# Fitting a minibinder to a CpeT/CpcT family protein

How can a small protein cover aromatic and aliphatic side chains while also satisfying the charges and backbone groups that lie among them? That is the problem posed by this site on the bacterial CpeT/CpcT family protein DUF1001, a surface built from strands and loops. Every structure and outcome here is a prediction, and none comes from measurement.

The target sequence: MNKFPFIIGLIGIISLTACAHRHLTANRTDAQEEVAQLLAMMSGTFSSEEQARADTLFYNINLVMVPIWEQDPQAKWLYVEQAVTEYIDRPYRQRVYRLSATADGMIESRVFELTDPARYIHAWDTPGLFDQLKPDSLLLREGCAVFLKKDGNCFAGSTHDKDCGSTLRGATYATSKVRVCEDGIVSWDQGWDAEDQQVWGAESQGYIFKRKK

The starting minibinder: DFSEEEKERIKRAYKDLIKIVKEVVYDVYLYGDEDVSIDEFREKVEKKYFEKREKISKDNGVSEELVLKVFKYILDKFFGKGGYFVKIFIDLL

Computed backbone of the complex, before any changes:
């Protein structure tokens, strides 16, 4: 009975298991570092003023994203506020984003609604405003997650398939395509009906948000 | 036929008239979060036009008759066959 093949087989099994474990751990660690990079690129104040000056059909939008719940070890969180600049105290969109690494090395950005959004207008002016709010009090927008991957010096991503529901103007679903770079964000939201015809959103390009200084 | 100066006045009037449409989109769909019929939306735009037409005429040095013609062009563009009312002003999910 040959003893050497049995010993070689056992050593090979242990080595393959350790290699697979290291590969999965490296992917997760790289994605977690990229989540922090994405958070930094998304954090701040942005404007579509340049785009609105060039094309009257676009609004001059003020976009503010600020980190919240920075103590959470599982994810990075952003409070998001968008207002037409002429109506800066009357935001039309308030969200909370949750950024986290997926097992396959992507970044998932989940979108949540606030149940009492008026309380959080200009929240960056009130330290600790989110301390008493818990994530489980938020309203998840099911299927509306954006999945991003690093692409050169930027991150790019989109919603998946038709998973994000929309009922506005006869839509049945929405799509979002985003590109996040150090100097700005491109965001293209579009709504589609059951025949895949666009019923809301810009036709030719999305909003271009430049970082304000 | 219009001079270059008259063309510039008309372009400014056109921009002011487009702002009317954008204000109603903001009030109804962006801030108001309403989903009104296309006919109801058009009526809100026409109402705001009537409120502002004299000021737009004066501010841009364009006759009220010509302001109306430009406004009718905008209405046809937004609410006529192949109109794009919902495609321009509902960019922001």
């Amino acid at each position: 009975m040959n003893k050497f093949p049995f010993i070689i087989g056992l050593i090979g099994i242990i080595s393959l298991t350790a290699c697979a474990h290291r590969h999965l751990t490296a992917n997760r660690t790289d994605a977690q570092e990229e989540v922090a990079q994405l958070l930094a690129m998304m954090s701040g104040t942005f404007s579509s003023e340049e785009q609105a000056r060039a094309d009257t059909l676009f609004y001059n939008i003020n976009l503010v994203m600020v980190p919240i719940w920075e103590q959470d070890p599982q994810a990075k969180w952003l409070y998001v506020e968008q207002a037409v600049t002429e109506y800066i105290d009357r935001p039309y969109r308030q969200r909370v984003y949750r950024l986290s690494a997926t097992a396959d090395g992507m970044i998932e950005s989940r979108v949540f609604e606030l149940t009492d959004p008026a309380r959080y207008i200009h929240a960056w002016d009130t330290p600790g405003l989110f301390d008493q709010l818990k994530p489980d009090s938020l309203l998840l927008r099911e299927g509306c997650a954006v999945f991003l991957k690093k692409d050169g010096n930027c991150f790019a991503g989109s919603t998946h398939d038709k998973d994000c529901g929309s009922t506005l103007r006869g839509a049945t679903y929405a799509t979002s395509k985003v590109r996040v770079c150090e100097d700005g964000i491109v965001s293209w939201d579009q709504g589609w009906d059951a025949e895949d015809q666009q019923v809301w959103g810009a036709e030719s390009q999305g909003y271009i948000f430049k970082r304000k200084k | 036929d219009f001079s270059e100066e008259e063309k510039e006045r008309i372009k400014r009037a056109y921009k002011d008239l487009i702002k009317i449409v954008k204000e109603v989109v903001y009030d109804v769909y962006l801030y108001g979060d309403e989903d009104v019929s296309i006919d109801e939306f058009r009526e809100k735009v026409e109402k705001k036009y009537f409120e502002k037409r004299e000021k737009i005429s004066k501010d841009n040095g364009v006759s009220e008759e010509l302001v109306l013609k430009v406004f009718k062009y905008i209405l046809d563009k937004f609410f006529g066959k192949g109109g794009y009312f919902v495609k321009i002003f509902i960019d922001l999910l």

The 93-residue binder meets the target through its first helix, the following loop and its C-terminal tail. Each step mutates the baseline, the best design so far.

## K22R

Can arginine replace the binder's Lys22? From helix 1, this residue hydrogen-bonds to the backbone of target Thr56 and Phe58, and both rests against Tyr59 and bonds to it through its own backbone.

The result is a large predicted loss, and the baseline stays. No reliable pose emerges, so there are no new contacts to interpret, but positive charge alone appears insufficient.

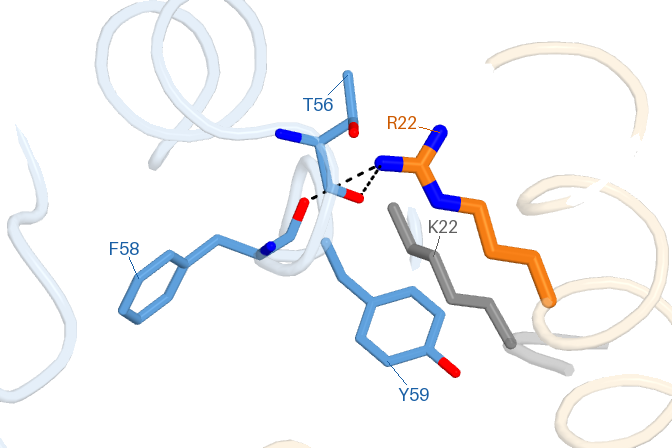
K22R beside target Thr56, Phe58 and Tyr59, with the old side chain gray, the new one orange and target residues blue. Dashes in these pictures mark polar contacts in a single prediction; some don't hold up in repeat predictions, and the text doesn't count them.

## E23Q and F89D

What happens when helix 1 gives up a negative charge and the tail acquires one? Binder Glu23 grazes target Tyr87, while binder Phe89 lies against target Tyr59.

The pair scores about level with the baseline and is set aside. Gln23 hydrogen-bonds to target Tyr87, and Asp89 contacts target Trp200. The mutations could each be neutral, or they could cancel.

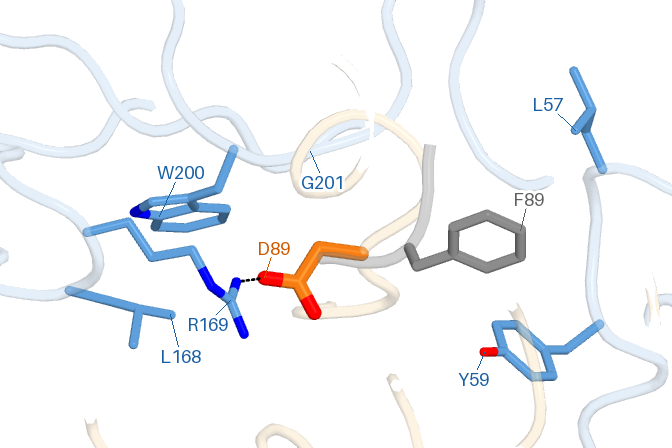
F89D among target Leu57, Tyr59, Leu168, Arg169 and Trp200.

## Y29I

Does helix 1 need the ring of Tyr29, which leans on target Leu168 and Arg169, or will isoleucine serve?

Predicted stability hardly changes, and the baseline keeps tyrosine. Ile29 meets target Tyr92 instead, while the tail gains some contacts and loses others, plausibly an even trade.

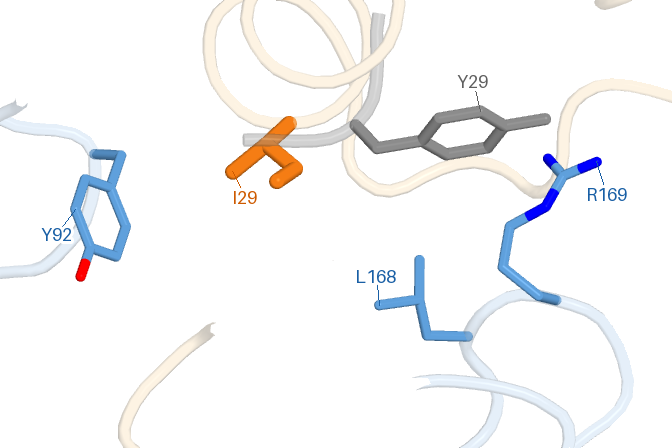
Y29I with target Tyr92, Leu168 and Arg169.

## L30W and L92V

What if one binder leucine grows and another shrinks? Leu30 in helix 1 sits against target Tyr59 and Tyr92, and the tail's Leu92 only brushes target Gln82 and Asp189.

The pair is predicted to destabilize the complex and is dropped. Trp30 contacts target Pro91 and Tyr92 but leaves Tyr59, and Val92 reaches target Trp200. Binder Ile18 also loses target Thr56. The larger ring may displace the helix, though neither mutation is tested alone.

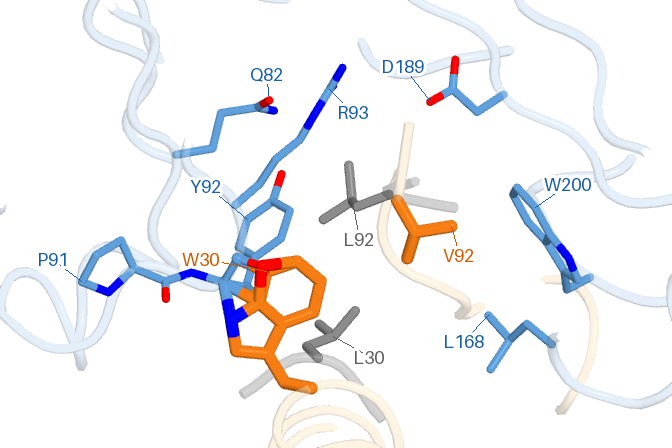
L30W and L92V amid target Gln82, Pro91, Tyr92, Asp189 and Trp200.

## K87E and F89V

How does the tail respond to a reversed charge and a smaller hydrophobe? Its Lys87 forms a salt bridge with target Glu203 and a backbone hydrogen bond with Ala202, while its Phe89 touches target Tyr59.

There is no clear predicted gain or loss, so the baseline stands. Glu87 lies against target Phe58 and Ala202, and Val89 skims target Asp189. The salt bridge seems replaceable, at least in this combination.

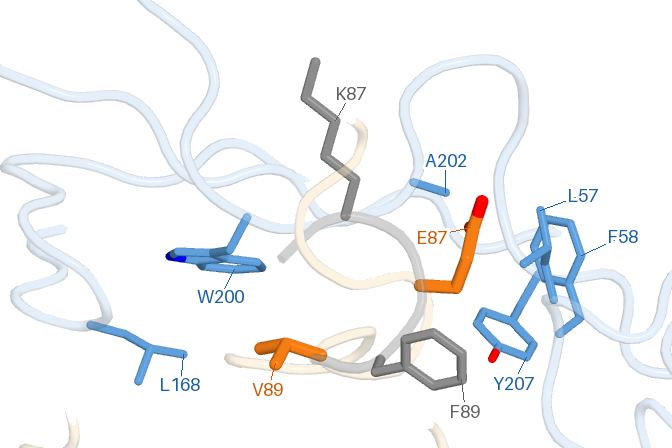
K87E and F89V near target Phe58, Trp200 and Ala202, with the old binder superimposed on the new pose.

## V25A and L93N

What follows from trimming the binder's Val25 and making its terminal Leu93 polar? The valine, in helix 1, scarcely reaches target Tyr59. The leucine touches target Asp189 and hydrogen-bonds to it through the backbone.

This step scores roughly even and is not kept. Ala25 remains marginal, and the backbone of Asn93 bonds to target Tyr97 and Asp189. Such bonds need no leucine, which may explain the tolerance.

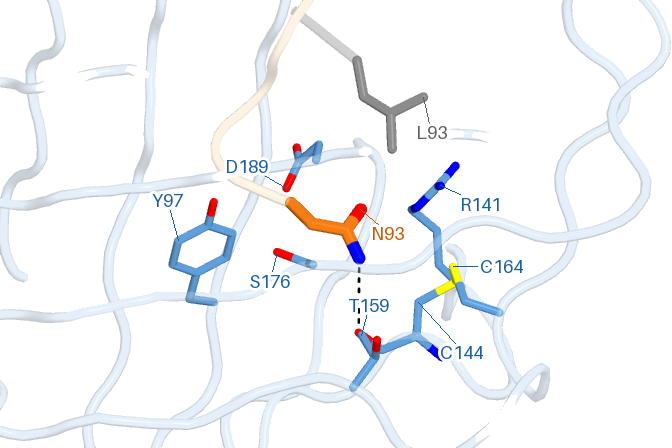
L93N near target Tyr97, Cys164 and Asp189, with the old binder superimposed on the new pose.

## E23Q

What does glutamine do by itself in place of the binder's Glu23, which makes only glancing contact with target Tyr87?

It is predicted to stabilize the complex and enters the baseline. Gln23 again hydrogen-bonds to Tyr87, and binder Phe89 adds target Ile61 and Tyr92. A neutral amide can both donate and accept hydrogen bonds, and probably sheds water more cheaply than the carboxylate. In hindsight, F89D likely offsets this benefit in the earlier pair.

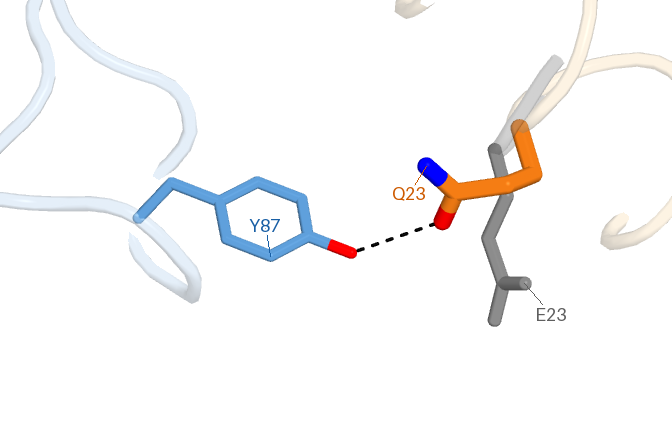
E23Q next to target Tyr87.

## F89P

Can proline stand in for the tail's Phe89, whose ring now contacts target Tyr59, Ile61, Tyr92, Tyr207 and Phe209?

The mutation brings a predicted gain and joins E23Q in the baseline. Of those partners Pro89 keeps only Tyr207, so contacts do not explain the result. Proline restricts the backbone and may hold the tail in a suitable shape.

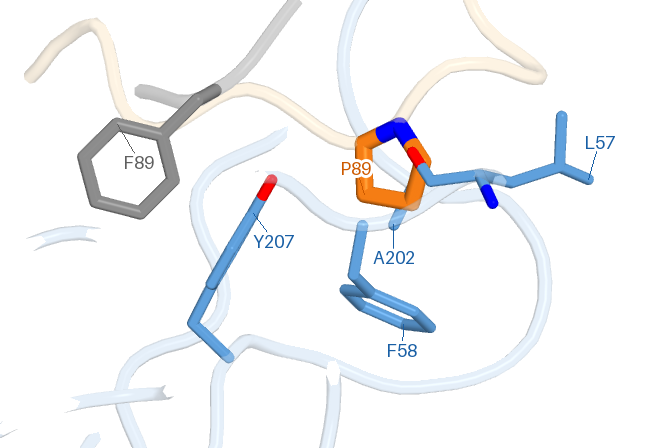
F89P with target Leu57, Phe58, Ala202 and Tyr207, the old binder overlaid on the new pose.

## E34P and L93Y

What about a proline after helix 1, together with a terminal tyrosine? Binder Glu34 just brushes target Leu168, and binder Leu93 now rests on target Cys164.

The pair scores far below the baseline and is discarded. Pro34 has no lasting contact, whereas Tyr93 meets target Tyr97, Val146, Ser176 and Val178 and bonds through its backbone to Tyr97 and Asp189. These added contacts do not account for the loss. Proline may distort the loop, or accommodating tyrosine may strain the tail.

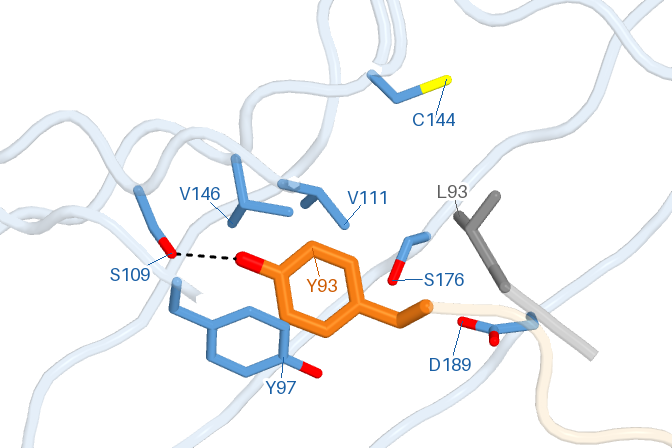
L93Y surrounded by target Tyr97, Val146, Ser176 and Asp189.

## F85H and P89D

Would a more polar tail suit the site? Its Phe85 lies along target Arg169, and its Pro89 against target Tyr207.

These mutations are predicted to destabilize the complex greatly, and neither is kept. Asp89 forms a salt bridge with target Arg169 and touches Trp200 and Gly201, but His85 finds no steady partner, and binder Tyr29 loses target Leu168. The charge pair apparently cannot repay lost packing or rigidity, though the two mutations' shares are unknown.

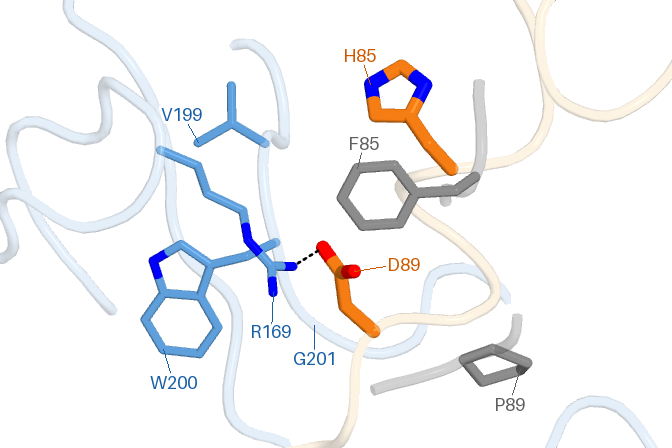
F85H and P89D by target Arg169, Val199, Trp200 and Gly201, the old binder overlaid on the new pose.

## I18S

Can a small polar serine replace Ile18, where helix 1 presses against target Thr56 and Leu57?

The predicted loss is large, so isoleucine stays. Ser18 hardly reaches either residue, and new contacts elsewhere do not compensate. This target loop probably needs a sizeable nonpolar group to cover it.

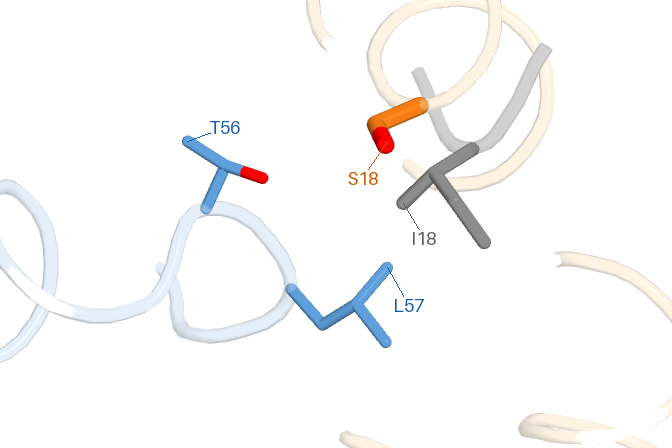
I18S opposite target Thr56 and Leu57.

## K72D

Does reversing a charge matter at the binder's Lys72, a helix 3 residue with no persistent target contact?

The variant scores about the same, leaving the baseline unchanged. Asp72 also stays clear of the target, which likely explains the indifference.

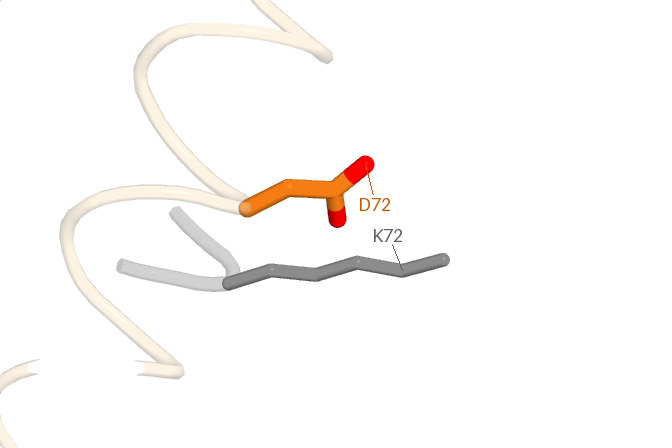
K72D, with no target residue near enough to draw.

## Y84D

What if aspartate replaces the tail's Tyr84, which lightly touches target Arg169 and Glu203?

The predicted effect is essentially neutral, and the mutation is not carried forward. Asp84 makes no consistent contact, suggesting that the ring's glancing interactions contribute little.

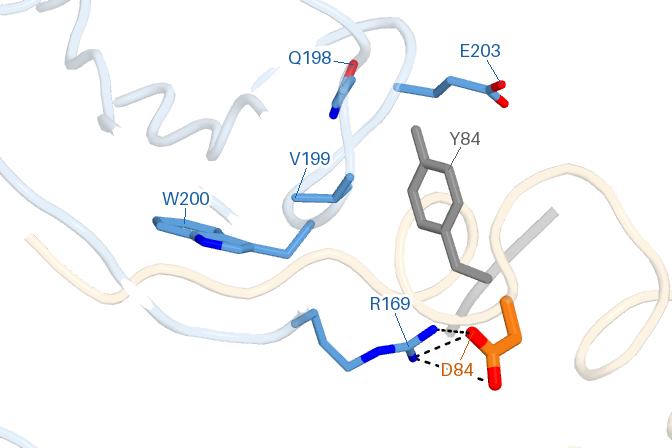
Y84D near target Arg169, Trp200 and Glu203.

## K22W

Could tryptophan's broad surface substitute for the binder's Lys22 and its hydrogen bonds to target Thr56, Phe58 and Tyr59?

It scores far below the baseline, which retains lysine. Trp22 lies against target Leu57, Phe58 and Tyr59 and keeps the bonds to Thr56 and Tyr59. However, the bond to Phe58 disappears, and binder Ile18 loses target Leu57. Taken with the arginine result, this suggests a niche fitted to lysine's slender chain and compact ammonium tip.

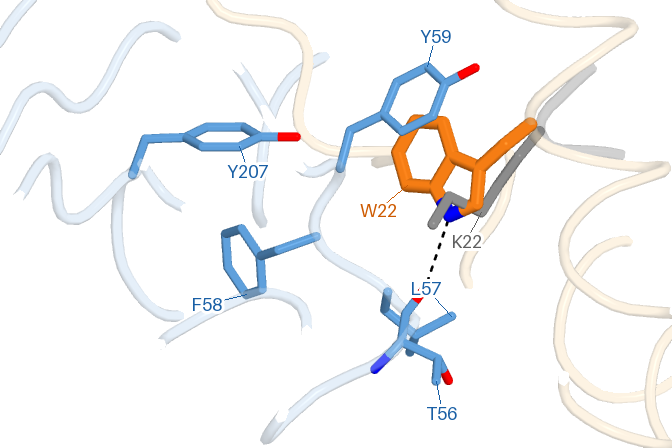
K22W against target Thr56, Leu57, Phe58 and Tyr59.

## D35N and G83R

Can mutating two binder loop residues, Asp35 to asparagine and Gly83 to arginine, matter when neither steadily touches the target in this baseline?

Together they give a predicted gain, and both enter the baseline. Asn35 hydrogen-bonds to the backbone of target Thr167 and Arg169 and rests on Leu168, while Arg83 finds no regular partner. The amide's ability to donate hydrogen bonds offers a plausible reason, but Arg83 could contribute through charge or loop shape, so the credit stays with the pair.

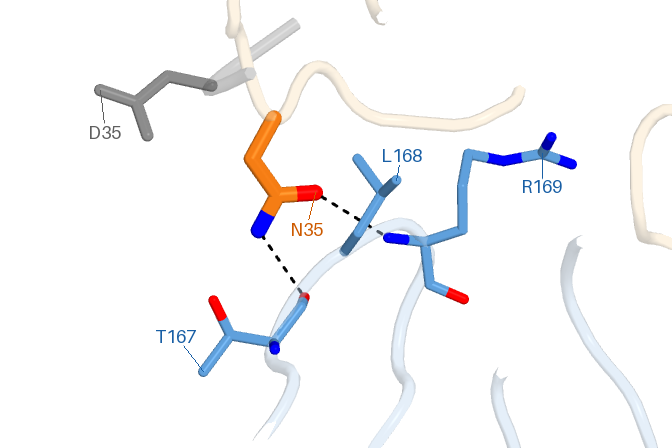
D35N alongside target Thr167, Leu168 and Arg169.

## I88M

How does flexible methionine compare with the tail's branched Ile88, which now sits against target Tyr59?

It is predicted to destabilize the complex, and isoleucine remains. Met88 contacts target Trp200 instead. Binder Asp91 loses its hydrogen bond to target Gln82, and binder Leu92 loses target Arg95 and Trp200. Isoleucine may therefore help position the residues that follow it.

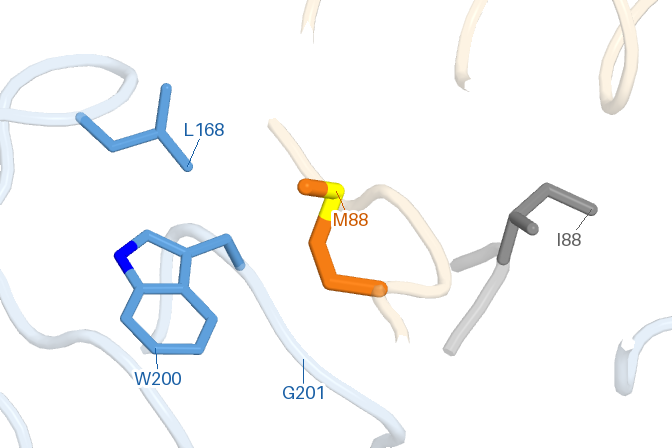
I88M near target Leu168, Trp200 and Gly201, with the old binder superimposed on the new pose.

## The resulting design

The best design overall carries E23Q, D35N, G83R and F89P. It scores far above the start, and its interface is modelled with confidence.

Its sequence: DFSEEEKERIKRAYKDLIKIVKQVVYDVYLYGDENVSIDEFREKVEKKYFEKREKISKDNGVSEELVLKVFKYILDKFFGKGRYFVKIPIDLL

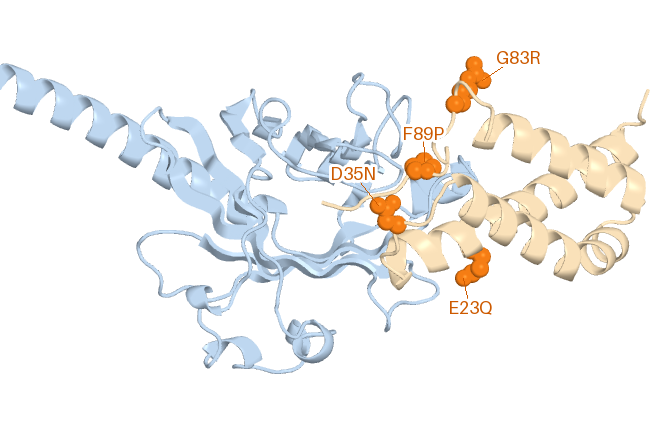
The whole final complex, with the target pale blue, the binder pale orange and the mutated side chains as orange spheres.

## What does this target want?

Along binder helix 1, the predictions favor a substantial hydrophobe at 18 and lysine at 22, both facing the target loop from Thr56 to Tyr59, and a neutral amide at 23 for target Tyr87. Binder Tyr26 and Leu30 cover target tyrosines, although their contributions are never isolated. Asparagine at 35, favored together with arginine at 83, engages the target backbone around Leu168.

In the tail, the predictions favor isoleucine at 88 and proline at 89, ahead of residues 91 to 93, which hydrogen-bond to the target's strands largely through their backbone. Binder positions 29, 72 and 84 tolerate the mutations tried.

The predictions argue against serine at 18, bulkier replacements at 22, methionine at 88 and probably aspartate at 89. They also disfavor the pairs L30W with L92V, E34P with L93Y, and F85H with P89D. Overall, they favor well-fitted side chains and well-placed hydrogen bonds over simply adding bulk or contacts.